# Side-chain swaps in a nanobody against an Atopococcus tabaci hydrolase

A loop tryptophan is the landmark of this site on a dienelactone hydrolase family protein from Atopococcus tabaci. Around it lie several glutamates and the hydrophobic side chains of nearby helices. The binder is a nanobody, numbered sequentially along its chain. Every structure and outcome here is a computed view of the interface, with nothing measured at the bench.

Target: MTPKIIVYHSVLGIRQGEKNLAERMRKLGFEVIVQDLYEGKVFDDYESGLALFEEMGVMGLVAQAQKGLEGMEGPVIFSGFSNGGALAEVMTLQYPQTVGCLLFHAALPVEEIGAAEWPKEVPVQVHYADKDPWREEEYIETFLEQVAASGAPVAFHEYHTKGHLFTDPTLPDEYNEKAAEELYRHVTQFLNLFAGNE

Starting nanobody: EVQLVESGGGLVQPGGSLRLSCAASGFTISRYAMAWFRQAPGKEREFVAESFGEDLTIYGASVVGRFTMSRDDSKNTVYLQMNSLRAEDTAVYYCAARRRAVFFVPNRYWGQGTLVTVSS

Co-folded model of the target and the binder:
Amino acid sequence: MTPKIIVYHSVLGIRQGEKNLAERMRKLGFEVIVQDLYEGKVFDDYESGLALFEEMGVMGLVAQAQKGLEGMEGPVIFSGFSNGGALAEVMTLQYPQTVGCLLFHAALPVEEIGAAEWPKEVPVQVHYADKDPWREEEYIETFLEQVAASGAPVAFHEYHTKGHLFTDPTLPDEYNEKAAEELYRHVTQFLNLFAGNE
Amino acid sequence: EVQLVESGGGLVQPGGSLRLSCAASGFTISRYAMAWFRQAPGKEREFVAESFGEDLTIYGASVVGRFTMSRDDSKNTVYLQMNSLRAEDTAVYYCAARRRAVFFVPNRYWGQGTLVTVSS
């Protein structure tokens, strides 16, 4: 059974970066849901986006993601950008039929979300710019070690760029077309593991 | 040993001002997002303000325009300047710290809180 893919957005809401990724994955034959956690709100600056996140809180975001899964059956790949990446980790730990996880610009150690270990049959790709201003090396290293220790396949892909949301062409100070295309190539390789599995 | 110690709470009249301090020890705040939360009796804890360093500070909708958060990394201390205080600002104010990130990371350290009472 071909898995559905759920994409969780950054603190800025659903932007072109999320839509572009979703379209790339749909062209590969996957059903892709970009979950709106913000009731249609979209921000151009981190101050506004982070303020809404803090007003909602982690439990508010999780509640919205859980609502988006009501009636969901069958295999799912969770994916997300930044804050949505951390949420993809949470939902991977909550949904028993999770078969893969794609983390863009975020890696949260599992104990930070109340878990003892990563699910050993859920492969993970983690994607980061080497000069991402929000990057925390200790968190990335710890998460990668936790996934590997669980026995799950894990890959870390690093891009030579400084942007945090570097796949979003509507954020010109962060966007890097070469890095975005390389990211899409790695995502395609990951998703080929699930292609034609009806 | 890690500690966050709030101070500066007290009784103040509506329309008045108060400045809270939170001194950190056992870690350096430079790599942390530092935050203020508050909890009024019988209510859930509410986000007040968060500083991600010198360039980014965010505020809860109920306090924006009235409260200003600042930090002094040389003193390992953050501050909350509260102006135009209202009765609904009465709460215990907590300082919290989490690793700096644009995604959710639980607050790892919390202070014991300082009481602010806004009453005529």

## Round 1: Tyr59Trp and Phe104Val

Binder Tyr59, in CDR2, only grazes target Ala51. Phe104, in CDR3, lies against target Phe53, Val58, Leu61, Ala86, Leu87, Val90 and Leu108, with a backbone hydrogen bond to Asn83. The binder bearing Tyr59Trp and Phe104Val is predicted to underperform the running best.

No reliable pose emerges. Valine may be too short for this hydrophobic patch, though either swap could be responsible.

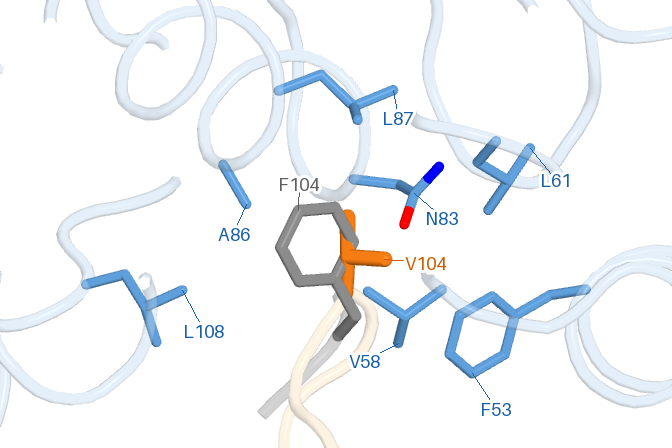
Phe104Val near target Phe53, Val58 and Leu87, with the old side chain gray, the new one orange and target residues blue. These views use one predicted model apiece and draw its polar contacts as dashes; only those that persist from model to model count as bonds in the text.

## Round 2: Glu50Asp

Binder Glu50, in CDR2, sits close to the like charge of target Glu54. When introduced into this binder, Glu50Asp impairs predicted binding.

The complex cannot be placed with confidence. Aspartate keeps the charge on a shorter arm, but no contacts are available to explain the loss.

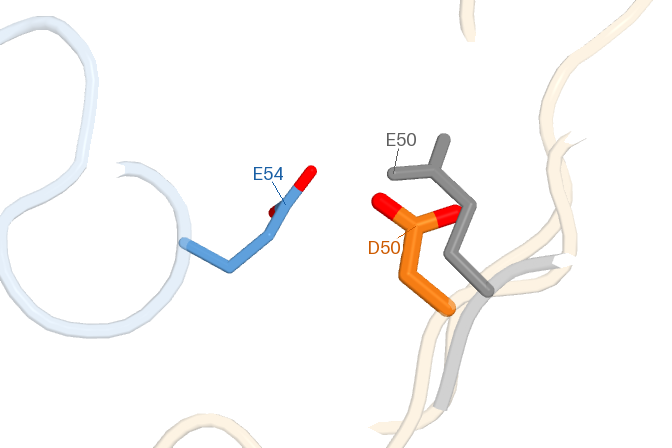
Glu50Asp beside target Glu54.

## Round 3: Tyr59Trp and Phe103Ile

Binder Tyr59 brushes target Ala51, while Phe103, in CDR3, rests on target Ser82, Asn83, Ala86, Ala106 and Leu108. According to the prediction, Tyr59Trp with Phe103Ile makes the binder worse at holding the target.

The pose is again uncertain. Isoleucine may cover less surface than the ring, but Tyr59Trp, shared with round 1, could account for both results.

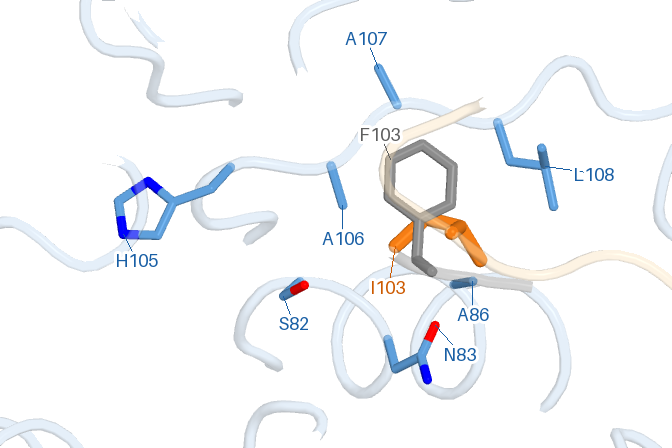
Phe103Ile near target Ser82, Asn83, Ala86 and Leu108.

## Round 4: Phe52Thr and Leu56Phe

Both positions are in the binder's CDR2. Phe52 contacts target Leu50 and Trp134, and Leu56 contacts target Glu47 and Trp134. With Phe52Thr and Leu56Phe, the binder is expected to bind far less readily.

No dependable pose is found. Removing one ring and adding another may spoil the fit around Trp134.

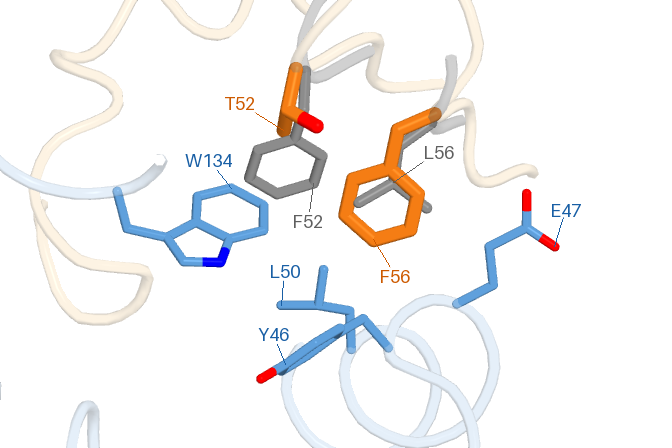
Phe52Thr and Leu56Phe near target Tyr46, Glu47, Leu50 and Trp134.

## Round 5: Gly53Phe

Binder Gly53, in CDR2, has no consistent contact with the target. The binder bearing Gly53Phe outperforms the running best by a wide predicted margin, and the swap is kept.

The new ring lies against target Pro133 and Trp134, and binder Leu56 gains target Tyr46 and Leu50. Proline and tryptophan are good partners for an aromatic ring. Covering them probably outweighs the losses, which include binder Arg98's salt bridge to target Glu54.

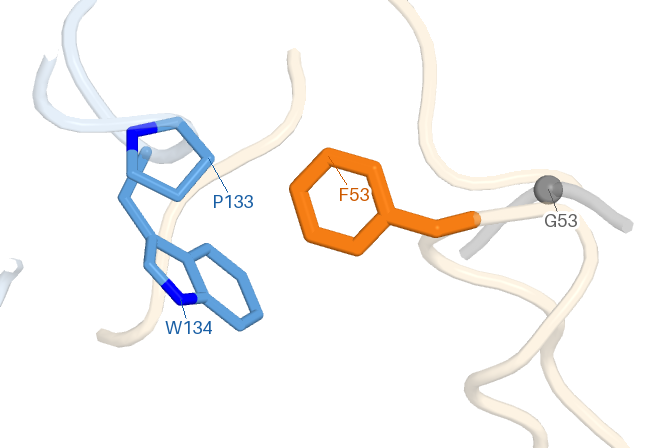
Gly53Phe beside target Pro133 and Trp134.

## Round 6: Val105Ser

In the running best, Val105 of CDR3 leans on target Leu108. Introducing Val105Ser severely impairs modelled binding.

Serine only skims target Val58 and Glu112. Binder Phe103 also loses Leu108, and Phe104 trades target Phe53 and Glu54 for Val58. Valine's nonpolar branch likely steadies this stretch of the loop in a way that a small hydroxyl cannot.

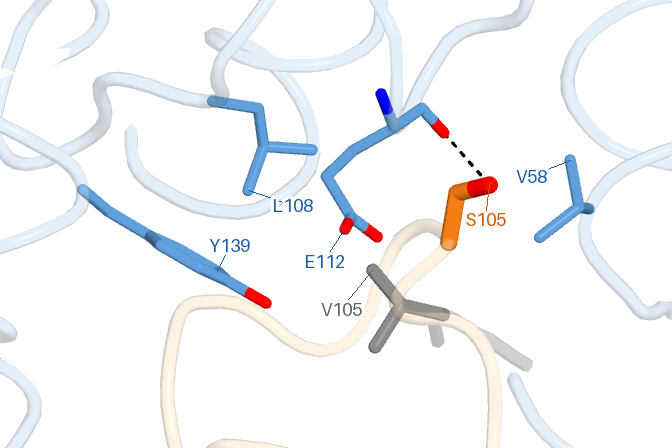
Val105Ser near target Val58, Leu108, Glu112 and Tyr139.

## Round 7: Leu56Ile and Ala101Gln

Binder Leu56 now touches target Tyr46, Glu47, Leu50 and Trp134, while Ala101, in CDR3, scarcely reaches Trp134. By the prediction, Leu56Ile with Ala101Gln makes the binder better at holding the target. Both are carried forward.

Ile56 keeps only Tyr46 and Glu47, while Gln101 extends to target Leu108 and Tyr139. Binder Thr57 gains a backbone hydrogen bond to Glu47. Glutamine's reach and a reseated CDR2 may both help, but their shares cannot be separated.

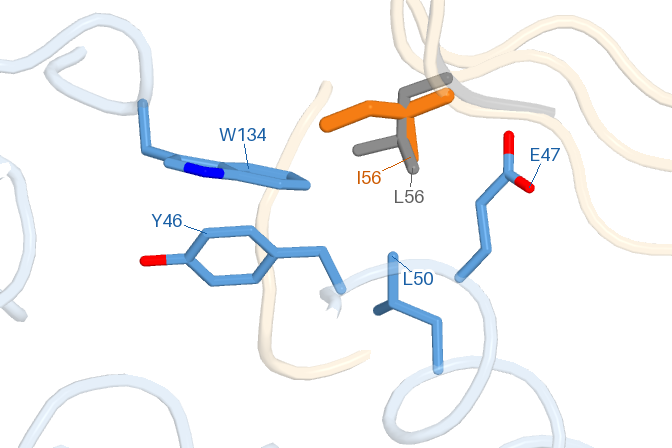
Leu56Ile near target Tyr46, Glu47, Leu50 and Trp134.

## Round 8: Phe52Trp and Val102Leu

Binder Phe52 rests on target Leu50 and Trp134, and Val102, in CDR3, sits among target Val11, Asn83 and Trp134. Carrying Phe52Trp and Val102Leu, the binder is predicted to bind much less readily.

Its placement is unresolved. Both swaps add bulk beside Trp134, so crowding from either is plausible.

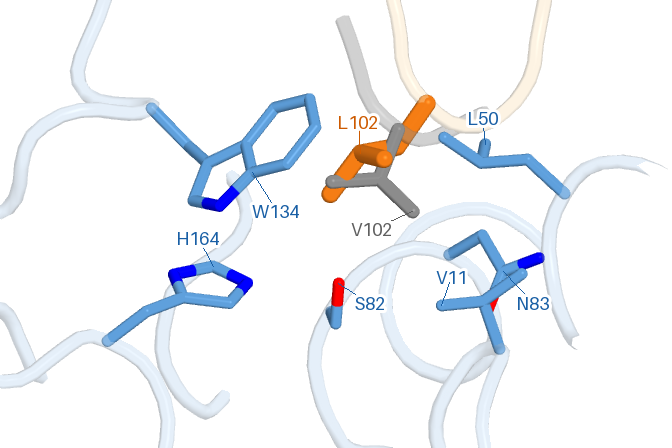
Val102Leu near target Val11, Asn83 and Trp134.

## Round 9: Ile58Leu

Binder Ile58, in CDR2, spans Glu47, Leu50, Ala51 and Glu54 along a target helix. The binder bearing Ile58Leu falls far short of the running best in the prediction.

Leucine holds only Glu47 and Leu50. The binder also loses Arg31's salt bridge to target Glu136 and framework Phe47's contact with Glu54. Since the two side chains are isomers, the branch position probably determines how well the binder seats on this helix.

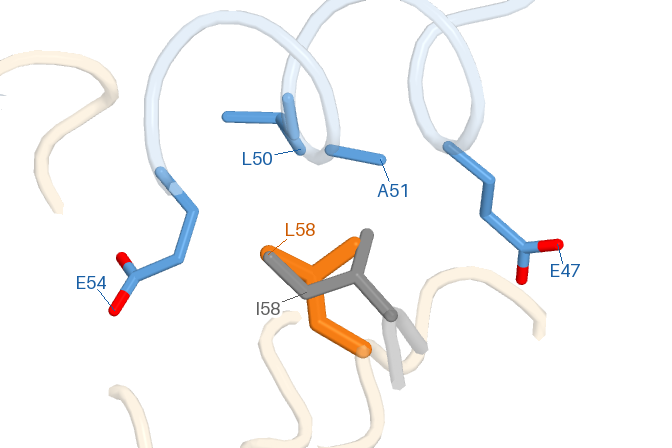
Ile58Leu against target Glu47, Leu50, Ala51 and Glu54.

## Round 10: Thr57Gln and Phe104Leu

Binder Thr57, in CDR2, makes a backbone hydrogen bond to target Glu47, and Phe104 by now lies on target Leu50, Phe53 and Glu54. Introduced together, Thr57Gln and Phe104Leu improve predicted binding, and both join the running best.

Gln57 only brushes Glu47, while Leu104 meets target Phe53, Glu54 and Gly57. Leucine may fit this helix surface more neatly than a ring, though neither swap is tested alone.

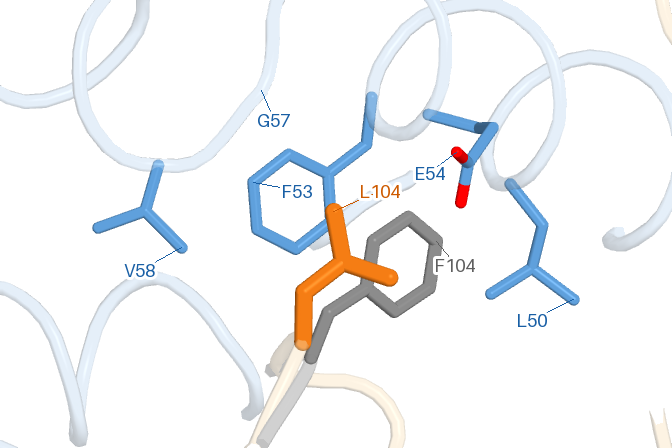
Phe104Leu near target Leu50, Phe53, Glu54 and Gly57.

## Round 11: Phe52Tyr

Binder Phe52 still bridges target Leu50 and Trp134. According to the prediction, Phe52Tyr leaves the binder about equally good at holding the target. The running best keeps phenylalanine.

Tyrosine retains both contacts, although binder Leu104 slips off target Gly57. The shared ring appears to do the work, with the hydroxyl merely tolerated.

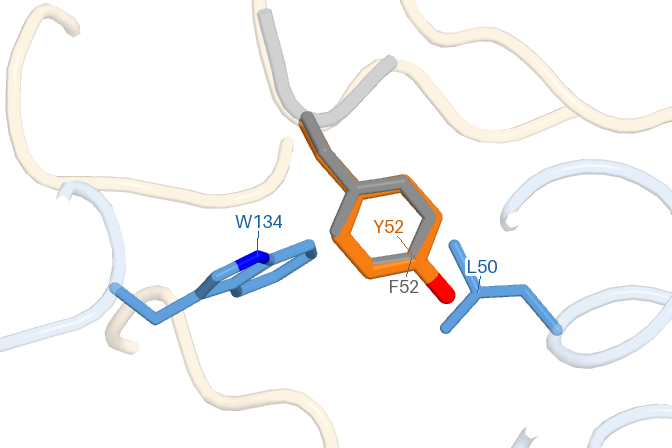
Phe52Tyr beside target Leu50 and Trp134.

## Round 12: Leu104His

Binder Leu104 covers target Phe53, Glu54 and Gly57. With Leu104His, the binder is expected to bind less readily.

Histidine keeps only Phe53, and binder Gln57's regained backbone hydrogen bond to target Glu47 does not compensate. A flat, polar ring probably suits this surface less well than leucine's nonpolar branches.

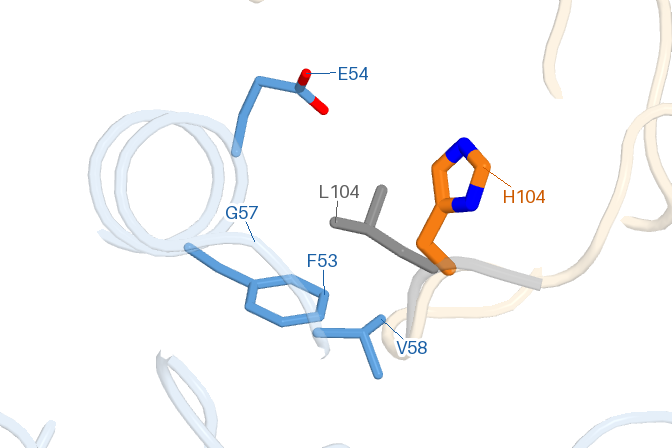
Leu104His near target Phe53, Glu54, Gly57 and Val58.

## Round 13: Ile56Leu and Val102Gly

Binder Ile56 now contacts just target Glu47, while Val102 nestles among target Val11, Asn83 and Trp134. The binder bearing Ile56Leu and Val102Gly is predicted to underperform the running best badly.

Leu56 recovers target Tyr46, Leu50 and Trp134, but Gly102 merely grazes target Leu108 and Tyr139. Binder Gln101 shifts from Leu108 to Trp134, and Leu104 loses target Phe53 and Glu54. Glycine may leave a cavity and loosen CDR3, though the swap at 56 could contribute.

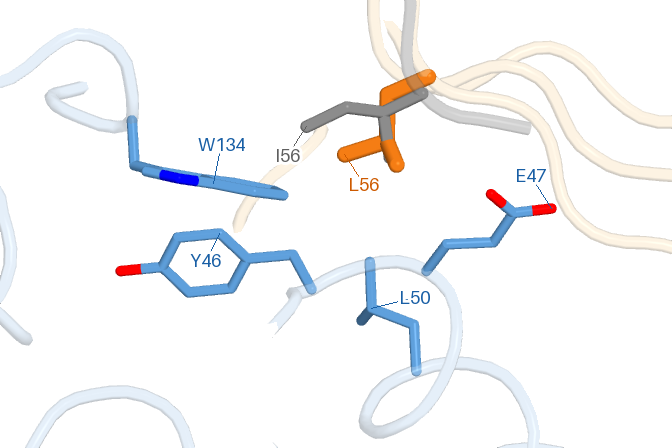
Ile56Leu near target Tyr46, Glu47, Leu50 and Trp134.

## Round 14: Ile56Phe

Binder Ile56 touches target Glu47 alone. When introduced into this binder, Ile56Phe sharply impairs computed binding.

The ring adds target Tyr46, Leu50 and Trp134, and binder Arg98 regains its salt bridge to target Glu54. However, binder Phe53 loses target Pro133, and Ile58 loses target Ala51 and Glu54. The extra bulk seems to displace neighbours whose contacts matter more.

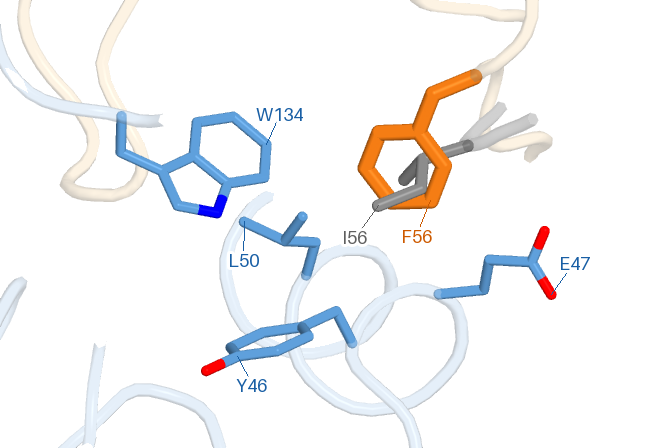
Ile56Phe among target Tyr46, Glu47, Leu50 and Trp134.

## Round 15: Glu50Asp and Phe52Arg

Binder Glu50 lies near target Glu54, and Phe52 sits on target Leu50 and Trp134. The prediction is that Glu50Asp with Phe52Arg makes the binder much worse at holding the target.

No trustworthy pose results. Arginine puts a charge where a ring met hydrophobic partners, which may add to the cost that Glu50Asp shows alone in round 2.

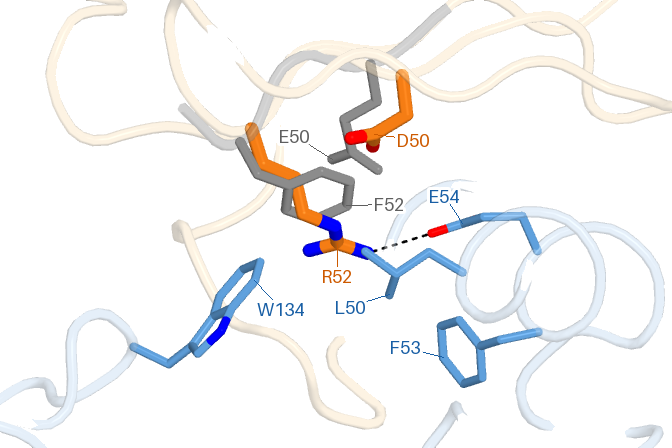
Glu50Asp and Phe52Arg near target Leu50, Phe53, Glu54 and Trp134.

## Round 16: Phe103Gly and Leu104Trp

Binder Phe103 now contacts target Phe53, Val58, Asn83, Ala86 and Leu108, while Leu104 lies on target Phe53, Glu54 and Gly57. Given Phe103Gly and Leu104Trp, the binder is predicted to bind far less readily.

Gly103 makes little contact. Trp104 takes over much of the vacated patch, meeting target Val58, Ala86, Leu87, Val90 and Leu108 and hydrogen bonding to Asn83. Binder Val102 loses target Val11 and Asn83, and Val105 loses Leu108. One large ring apparently cannot replace two well-placed side chains without disturbing the loop.

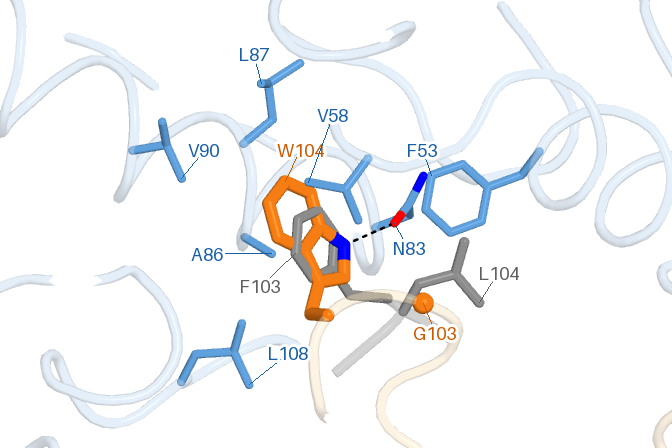
Phe103Gly and Leu104Trp near target Phe53, Val58, Asn83 and Leu108.

## Round 17: Gln101Ala and Leu104Phe

Binder Gln101 reaches target Leu108 and Tyr139, and Leu104 meets target Phe53, Glu54 and Gly57. The binder bearing Gln101Ala and Leu104Phe, both starting residues, underperforms the running best in the prediction.

Ala101 keeps only Tyr139, Phe104 exchanges Gly57 for target Leu50, and binder Val102 loses target Val11. This suggests that at least one of Gln101 and Leu104 is useful, without showing which.

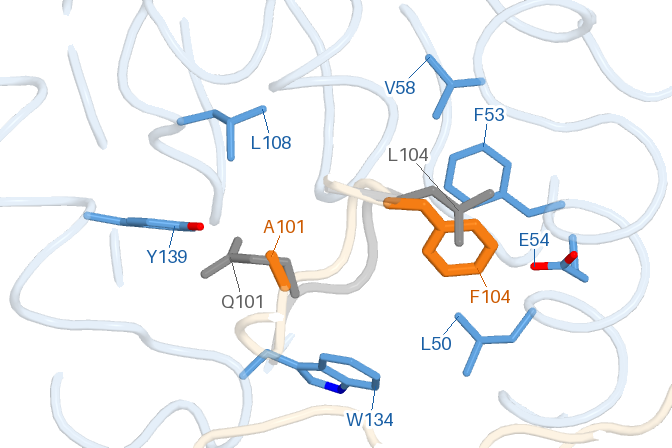
Gln101Ala and Leu104Phe near target Leu50, Phe53, Leu108 and Tyr139.

## The final design

The overall best comes from round 10 and carries Gly53Phe, Leu56Ile, Thr57Gln, Ala101Gln and Phe104Leu. Its interface is modelled with confidence, and it is predicted to bind far better than the starting nanobody.

Final nanobody: EVQLVESGGGLVQPGGSLRLSCAASGFTISRYAMAWFRQAPGKEREFVAESFFEDIQIYGASVVGRFTMSRDDSKNTVYLQMNSLRAEDTAVYYCAARRRQVFLVPNRYWGQGTLVTVSS

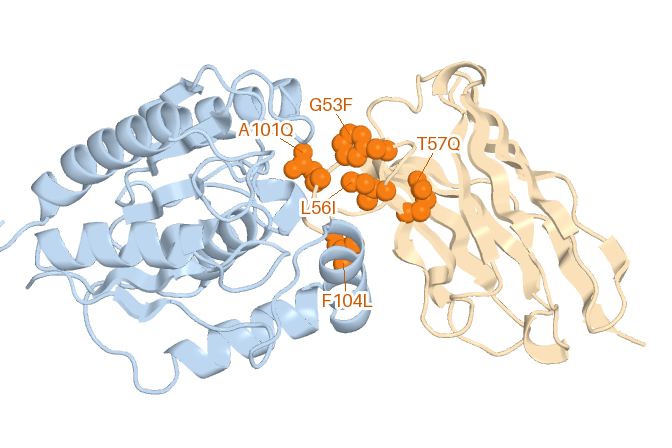
The whole final complex, with the target pale blue, the binder pale orange and side chains that differ from the start as orange spheres.

## What this target wants from a binder

The predictions favor aromatic cover around target Trp134. Phenylalanine or tyrosine at binder position 52 links it to Leu50, and phenylalanine at 53, the clearest single gain, links it to Pro133. Along the target helix from Glu47 to Glu54, they favor isoleucine at binder positions 56 and 58.

In CDR3, the favored arrangement is a hydrophobic run: Val102 by target Val11 and Trp134, Phe103 across the patch around Val58 and Ala86, Leu104 on target Phe53, and Val105 on Leu108. The support for Val102 and Phe103 comes only from paired swaps. Alongside, binder Gln101 reaches target Tyr139, and Arg99, which is never varied, forms salt bridges with target Glu136 and Glu138.

The predictions argue against aspartate at binder position 50, phenylalanine at 56, leucine at 58, histidine at 104 and serine at 105. Less directly, they disfavor glycine at 102 or 103 and departures from a six-membered ring at 52. Extra contacts from one side chain appear to be a poor trade when they unseat its neighbours.